Designing a minibinder against a Negativicutes head decoration protein

Our target is a head decoration protein from Negativicutes.

Target sequence: MAELITTTTGVHYDDLIGGTNVSVVTANVAVSGATLARGALLTVTDGTAAASAKGAAANAILAASVVAEDTVATVYVKGQFNRESVIVAEGDDINSHEAELRNVGIYLTSLKG

Starting binder sequence: SSEEEEFIKYLEKYFKRFFKENKKEYGSEFSYEFIERTMRNMIKIYNKKHGVDFDPEEVIEEVMEKLPEMIEEL

Predicted starting complex, target first:
């Protein structure tokens, strides 16, 4: 196995991050009383993040989980993210948010080719 | 100070949770540059909200010193 470790591309991306052609940009925002997983679709208003309600405008994706005691969250505000990995409210559709997310520099990609 | 020590402990707890959850999802190793940038942002927000002036370099140095051990204990 001459090149078992192929480092020419050098990149493993997780199921959330959809590519490296657009650099991710993070921010830290306030959060209160939330329990949310990495990849949750978020609405940040006046520097405070909450999970996006079904059909609500969205502008960020949660980078690391938060628990109720947290007062600050790390969120992605720009980058490429696989639509299959973004967590939305029950009954919501990530594709309905695509245009608004693109307007803020968040680009949905697909794990399917 | 005691408040600074409590904030440092909070950062350690935050990053321990972060590492546990994201260790496998990145597919590559964590970037120390990412972690340092995140801490600088969190320190800035905390200082502003609480009217304190914690030295970012001192806080980051202390947390980063403990990170390898925290990851190994997971």
């Amino acid at each position: 196995m001459a090149e078992l470790i192929t480092t020419t591309t050098g990149v493993h991306y997780d199921d959330l991050i959809g590519g490296t052609n657009v650099s991710v940009v993070t921010a830290n925002v306030a959060v209160s009383g939330a329990t949310l997983a990495r990849g949750a679709l978020l609405t940040v208003t006046d520097g405070t993040a909450a999970a996006s309600a079904k059909g609500a405008a969205a502008n960020a994706i949660l980078a690391a989980s938060v628990v109720a005691e947290d007062t600050v969250a790390t969120v992605y505000v720009k980058g490429q993210f696989n639509r299959e990995s973004v967590i939305v409210a029950e009954g919501d559709d990530i594709n309905s948010h695509e245009a608004e997310l693109r307007n803020v520099g968040i680009y949905l990609t697909s794990l399917k080719g | 100070s005691s408040e600074e020590e409590e904030f440092i402990k909070y950062l350690e707890k935050y990053f321990k949770r972060f590492f546990k959850e994201n260790k496998k999802e990145y597919g590559s190793e964590f970037s120390y540059e990412f972690i340092e940038r995140t801490m600088r942002n969190m320190i800035k927000i905390y200082n502003k909200k609480h009217g304190v002036d914690f030295d970012p370099e001192e806080v980051i140095e202390e947390v980063m010193e403990k990170l390898p051990e925290m990851i190994e204990e997971l």

All structures and binding effects here come from computation, with nothing measured.

We begin with Glu25His/Gly27Ser, which leaves predicted binding essentially unchanged. On the binder's first helix, Glu25 forms a salt bridge with target Arg38. Histidine gives that up and only grazes target Asp14 and Ile17, while binder Glu21 comes to rest against Arg38. Loop position 27 makes no lasting contact either way. The salt bridge seems dispensable, and the starting design remains the current lead.

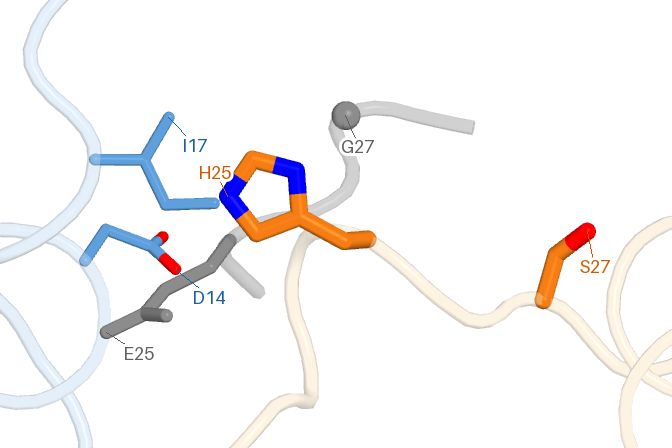
Glu25His/Gly27Ser near target Asp14 and Ile17, with the old binder laid onto the new pose, old side chains gray, new ones orange and target residues blue. These views use one predicted model apiece and draw its polar contacts as dashes; some don't hold up in repeat predictions, and the text doesn't count them.

The mutant Glu29Phe/Thr38Asn ranks higher and becomes the current lead. On the second helix, Thr38 only brushes target Asn28 and Thr74, whereas the asparagine amide hydrogen-bonds to both. In the loop, Phe29 lightly meets target Val24, where glutamate had no regular partner. Binder Ile45 also gains contact with target Ala30, and binder Lys49 bonds to the backbone of target Val31. The hydrogen bonds are a plausible explanation, but we cannot separate the two edits.

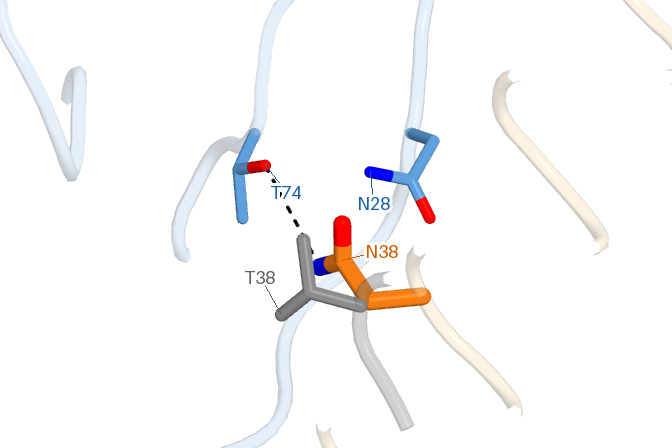
Thr38Asn with target Asn28 and Thr74.

With Lys23Arg, predicted binding is improved, so we carry it forward. This first-helix position keeps its positive charge, and neither side chain consistently touches the target. The contacts do not explain the gain.

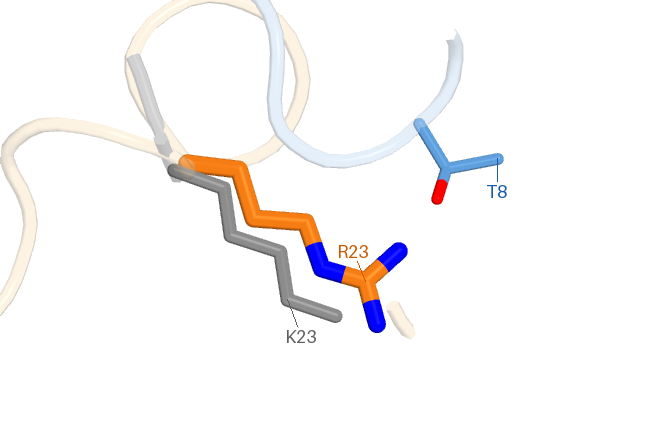
Lys23Arg, shown with target Thr8.

Next comes Lys49Met, which ranks about level with the current lead and is not kept. On the second helix, lysine's hydrogen bond to the backbone of target Val31 gives way to methionine lying against target Ala30 and Thr71. Nonpolar contact may roughly repay the lost bond.

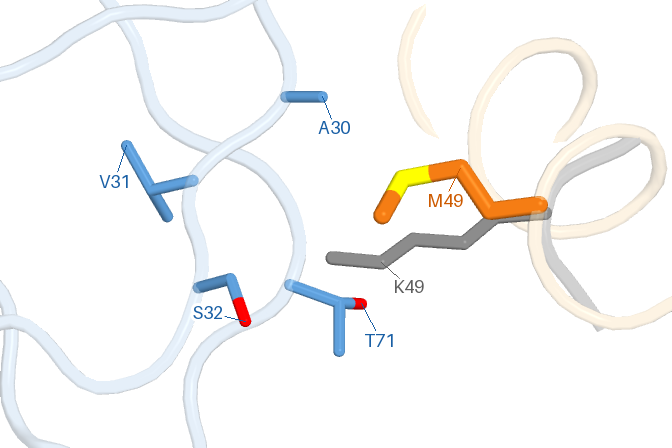
Lys49Met beside target Ala30, Val31, Ser32 and Thr71.

Phe18Leu is a far poorer predicted binder. The first-helix phenylalanine rests on target Ala64 and Thr74, but leucine reaches only Ala64. The binder shifts, separating its Tyr10 from target Asp70 and its Ile45 from target Ala30, although its Phe29 and Leu67 now meet target Ile17 and Leu4. The broad ring probably helps seat the helix in a way that a smaller, branched side chain cannot. We keep Phe18.

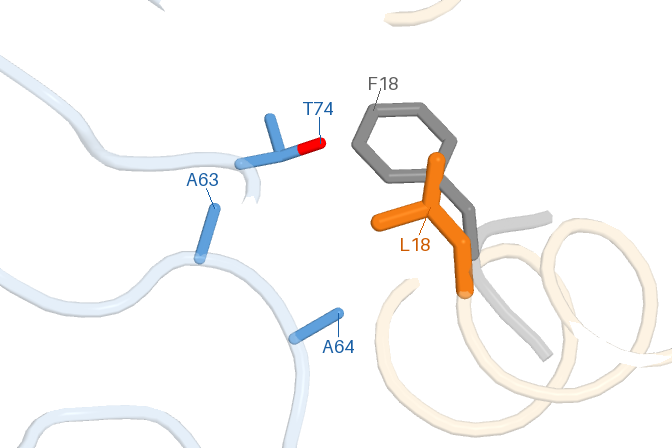
Phe18Leu with target Ala63, Ala64 and Thr74.

Now take Glu21Tyr/Asn41Ser, which ranks far lower than the current lead. Binder Glu21, on the first helix, hydrogen-bonds to the backbone and side chain of target Ser65. Binder Asn41, on the second, bonds to target Asn28 and lies against it. The mutant cannot be placed reliably on the target. Tyrosine may be too bulky to stand in for the carboxylate, or serine too short to replace the amide, and neither is kept.

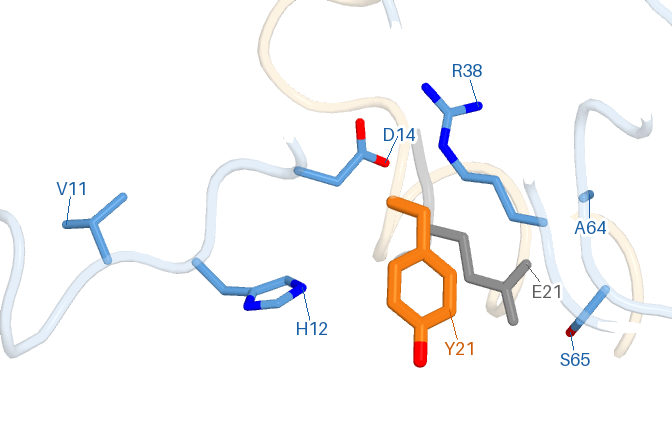
Glu21Tyr among target Val11, His12, Asp14, Arg38, Ala64 and Ser65.

Arg17Gly greatly reduces predicted binding and is set aside. From the first helix, arginine forms a salt bridge with target Asp70 and a hydrogen bond to the backbone of target Ser65. With glycine, no trustworthy bound arrangement emerges. Losing the side chain removes the means of making those interactions, and glycine may also loosen the helix.

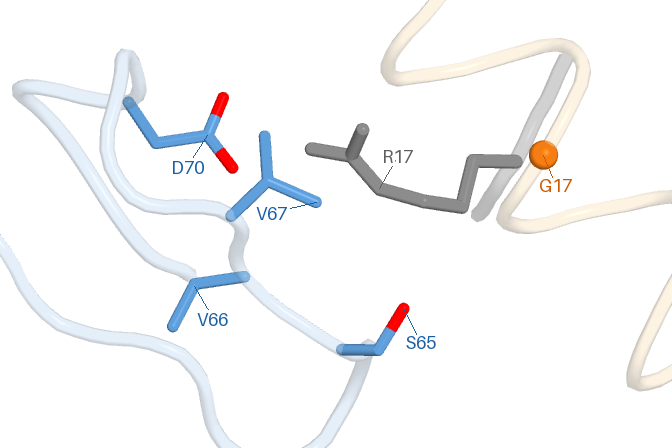
Arg17Gly laid onto the earlier design's pose, with target Ser65, Val66, Val67 and Asp70.

Asn22Tyr/Lys49Leu is about equal by the score, so the current lead stands. On the first helix, Asn22 hydrogen-bonds to target Arg38, Tyr76 and the backbone of Ala63, while tyrosine finds no stable partner. Leu49, like methionine, trades the backbone bond for contact with target Ala30 and Thr71. The binder shifts, bringing its Glu25 and Tyr26 against target Asp14 and Ile17, but drawing its Ile45 off target Val29 and Ala30. Gains and losses may cancel, so even a well-connected residue can be replaceable.

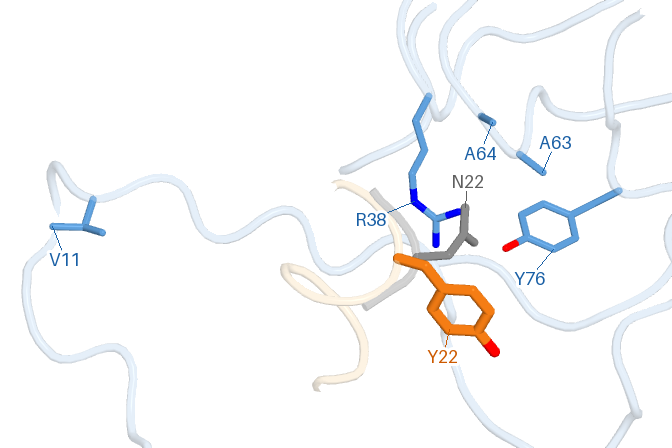
Asn22Tyr with target Val11, Arg38, Ala63, Ala64 and Tyr76.

The mutant Tyr14Ser/Arg17Gln is far inferior by the score and is dropped. Binder Tyr14, on the first helix, hydrogen-bonds to the side chain and backbone of target Thr74, and serine has much less reach. Glutamine lacks the charge that Arg17 offers target Asp70. The mutant's placement is too uncertain to read contacts from. The result fits a need for arginine, though Ser14 may contribute.

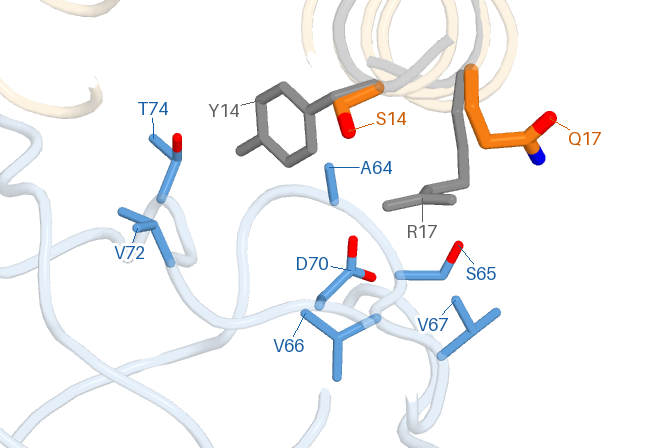
Tyr14Ser/Arg17Gln laid onto the earlier design's pose, with target Ala64, Ser65, Val66, Val67, Asp70, Val72 and Thr74.

Tyr46Asn/Lys49Asn, on the second helix, ranks lower and is not adopted. Tyr46 lightly touches target Thr71 and Val72, and asparagine retains only the touch on Thr71. Asn49 loses the bond to target Val31 and merely skims Ala30 and Thr71, while binder Ile45 leaves Ala30. These short polar side chains seem to offer little in return for what is lost.

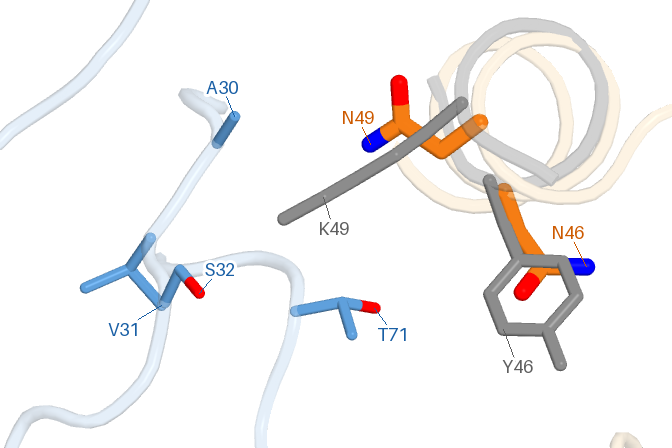
Tyr46Asn/Lys49Asn beside target Ala30, Val31, Ser32 and Thr71.

Tyr10Met/Tyr14Gln, on the first helix, is a better predicted binder and becomes the current lead. Met10 gives up tyrosine's hydrogen bond to target Asp70 but lies against both Asp70 and Val72. Gln14 bonds to the backbone of target Val72 in place of Thr74. As the binder shifts, its Arg17, Phe30 and Met42 gain contact with target Val67, Ile5 and Ala73, respectively. Flexible side chains may fit this strand better than the rings do, though neither edit can take the credit alone.

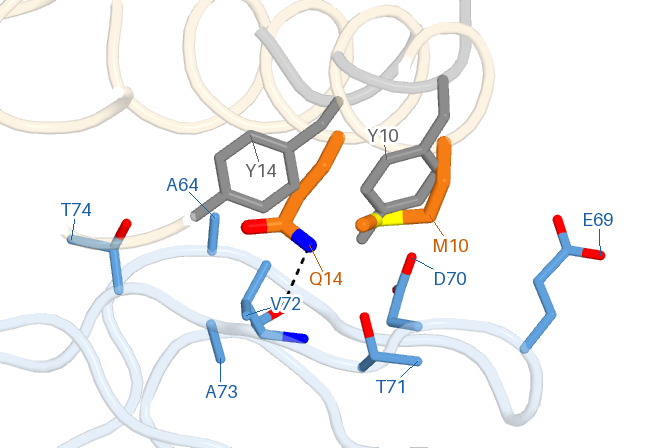
Tyr10Met/Tyr14Gln with target Ala64 and the stretch from Glu69 to Thr74.

Glu25Ala/Glu62Lys is superior by the score, and we carry both edits forward. By now, binder Glu25 touches target Ile17 and pairs with Arg38, but also sits near the negative charge of target Asp14. Alanine simply nestles against Asp14. The binder moves again, losing the recent contacts with target Val67 and Ile5. Relief of charge repulsion is a reasonable inference, although position 62, on the third helix and without a regular target partner before or after, could contribute indirectly.

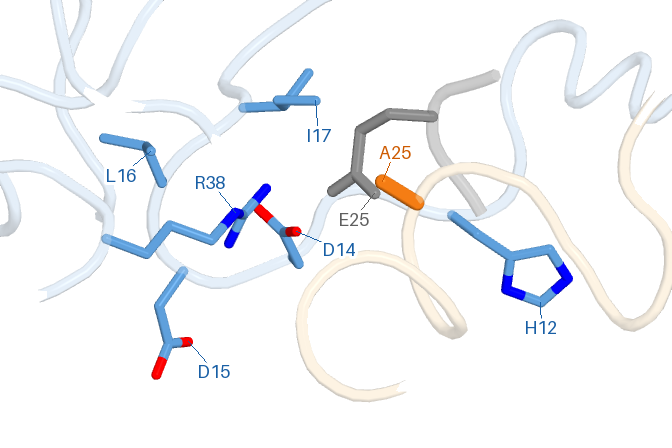
Glu25Ala among target His12, Asp14, Asp15, Leu16, Ile17 and Arg38.

For Ala25Leu/Met42Ser, predicted binding is reduced, and the current lead stays. Leu25 meets target Ile17 instead of Asp14. On the second helix, Met42 spans target Asn28, Val72 and Ala73, whereas serine reaches only Val72. In the shifted complex, binder Met10 loses its packing with target Val72, as does binder Asn22 with target Arg38. Either added bulk at 25 or lost bulk at 42 could be responsible.

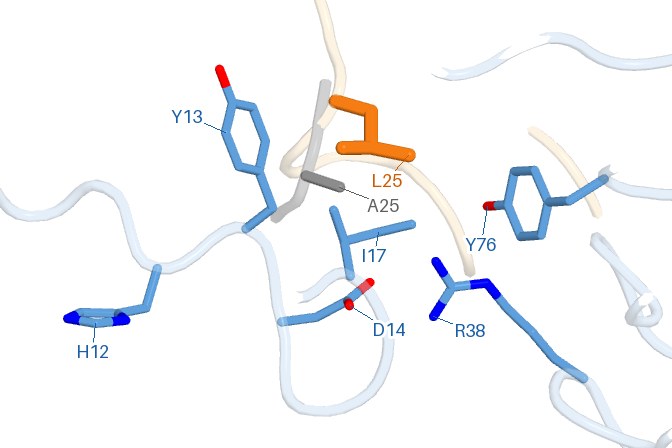
Ala25Leu with target His12, Tyr13, Asp14, Ile17, Arg38 and Tyr76.

We turn to Asn38Gln/Tyr46Trp, a much poorer predicted binder that we leave behind. Locally, little looks amiss: Gln38 keeps the hydrogen bond to target Asn28 and adds one to Thr6, and Trp46 rests on target Thr71 as tyrosine does. Yet binder Met10 loses target Asp70 and Val72, and binder Met42 loses target Asn28. The larger side chains may disturb packing elsewhere, at a cost the extra bond does not cover.

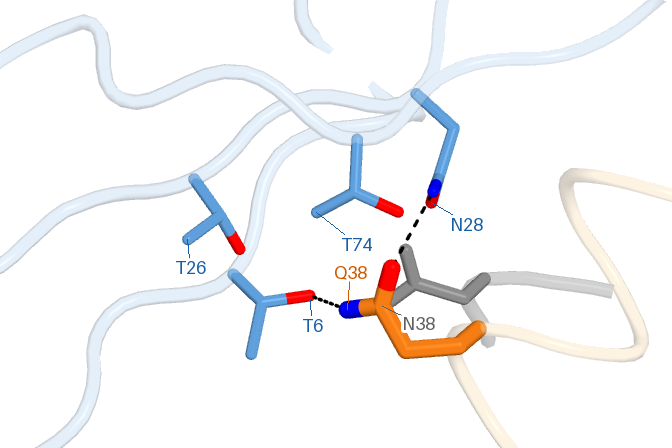
Asn38Gln with target Thr6, Thr26, Asn28 and Thr74.

Asn38Lys/Lys49Arg ranks far below the current lead and is discarded. Lys38 lies against target Asn28 without asparagine's hydrogen bond, bonding to target Thr74 instead. Lys49, which now touches target Ala30 and bonds to Thr48, becomes an arginine bonded to the backbone of target Val31. The binder shifts, its Met10 again leaves target Asp70 and Val72, and its Asn22 no longer leans on target Arg38. Both longer replacements for Asn38 thus accompany large losses, though neither is tested alone.

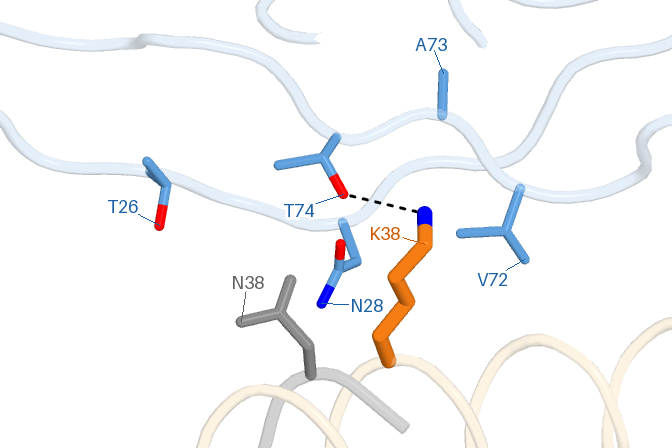
Asn38Lys beside target Thr26, Asn28, Val72, Ala73 and Thr74.

With Ala25Tyr/Phe34Ala, predicted binding is sharply reduced, so neither edit stays. Like leucine, Tyr25 meets target Ile17 instead of Asp14, the binder moves, and its Asn22 loses packing with target Arg38. On the second helix, Ala34 gives up phenylalanine's faint contact with target Thr26. The repeated pattern suggests that bulk at 25 is unhelpful, but Phe34 might also support the binder's own fold.

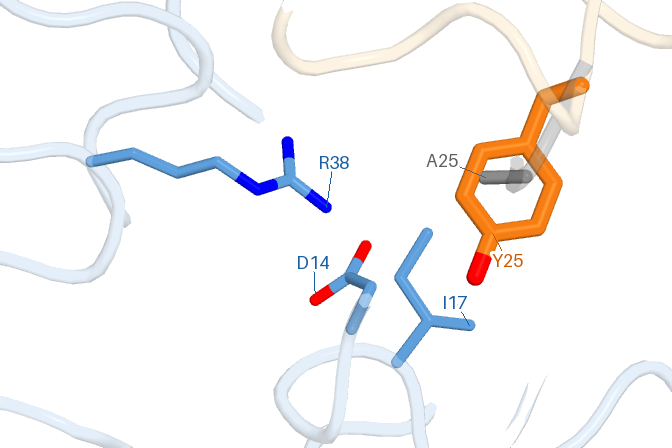
Ala25Tyr with target Asp14, Ile17 and Arg38, the old binder laid onto the new pose.

Met42Ser/Asp55Ser leaves predicted binding about the same and is not carried forward. This time Ser42 hydrogen-bonds to target Asn28 and still touches Val72, though not Ala73, and binder Gln14 gains packing with Val72. Loop position 55 has no persistent contact in either form. Serine seems tolerable at 42, which points toward Leu25 as the likelier cause of the loss with Ala25Leu/Met42Ser.

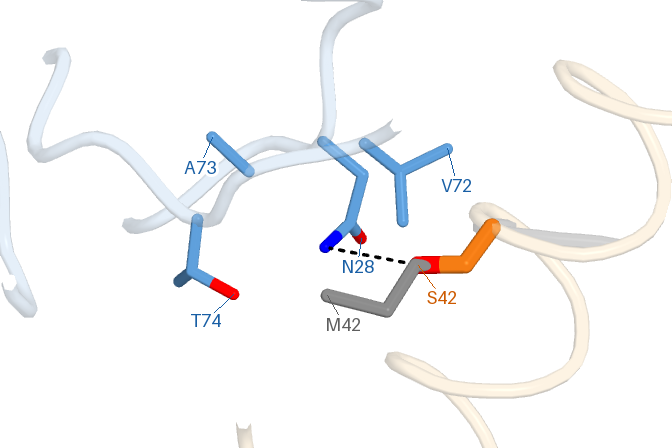
Met42Ser with target Asn28, Val72, Ala73 and Thr74.

Arg17Thr/Glu21Lys is greatly inferior by the score and is rejected. Threonine lacks the reach and charge with which Arg17 engages target Asp70 and Ser65. Lysine at 21 cannot accept hydrogen bonds from Ser65 as glutamate does. No dependable complex is predicted, plausibly because the first helix loses its hold on this target loop.

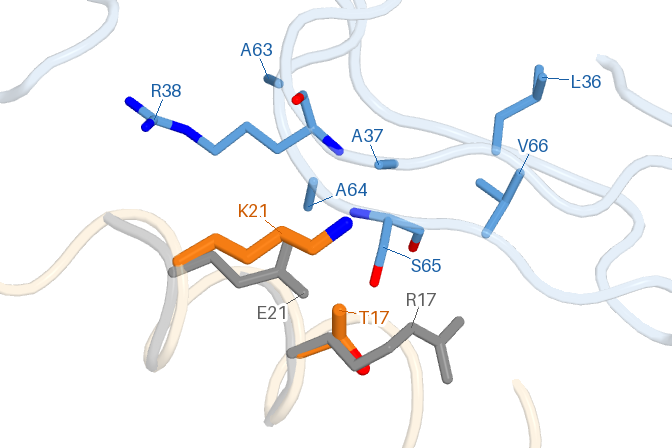
Arg17Thr/Glu21Lys laid onto the earlier design's pose, with target Leu36 to Arg38 and Ala63 to Val66.

The best design overall is therefore the one reached with Glu25Ala/Glu62Lys. It carries Tyr10Met/Tyr14Gln/Lys23Arg/Glu25Ala/Glu29Phe/Thr38Asn/Glu62Lys, ranks far higher than the start, and has a confidently predicted interface.

Final binder sequence: SSEEEEFIKMLEKQFKRFFKENRKAYGSFFSYEFIERNMRNMIKIYNKKHGVDFDPEEVIEKVMEKLPEMIEEL

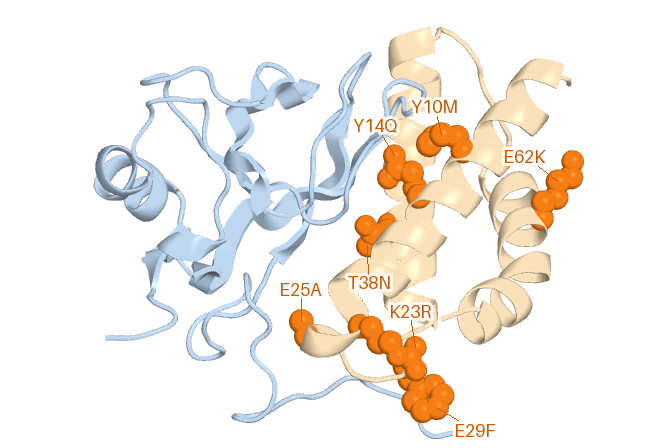
The whole final complex, with the target pale blue, the binder pale orange and side chains that differ from the start as orange spheres.

So what does this target want? On the binder's first helix, the predictions favor a long positive side chain, Arg17, facing target Asp70, a hydrogen-bond acceptor, Glu21, facing target Ser65, and an aromatic ring, Phe18, over target Ala64. The evidence is most direct for Arg17 and Phe18, where single edits cause large losses. The predictions also favor the flexible pair Met10 and Gln14 around target Val72, and a small, uncharged residue at binder position 25 beside target Asp14.

On the second helix, they favor compact amides, Asn38 and Asn41, bonded to target Asn28, with binder Met42, Ile45 and Tyr46 covering the patch around target Ala30, Thr71 and Val72. Binder positions 22, 42 and 49 appear to allow some variation.

The changes to avoid, by these predictions, are those that strip the target's Ser65 and Asp70 of their partners or shrink the ring at binder position 18. Paired edits also argue against bulk at 25, longer side chains at 38, and short polar residues at 46 and 49 together. A new local contact seems worthwhile only when the rest of the interface stays well seated.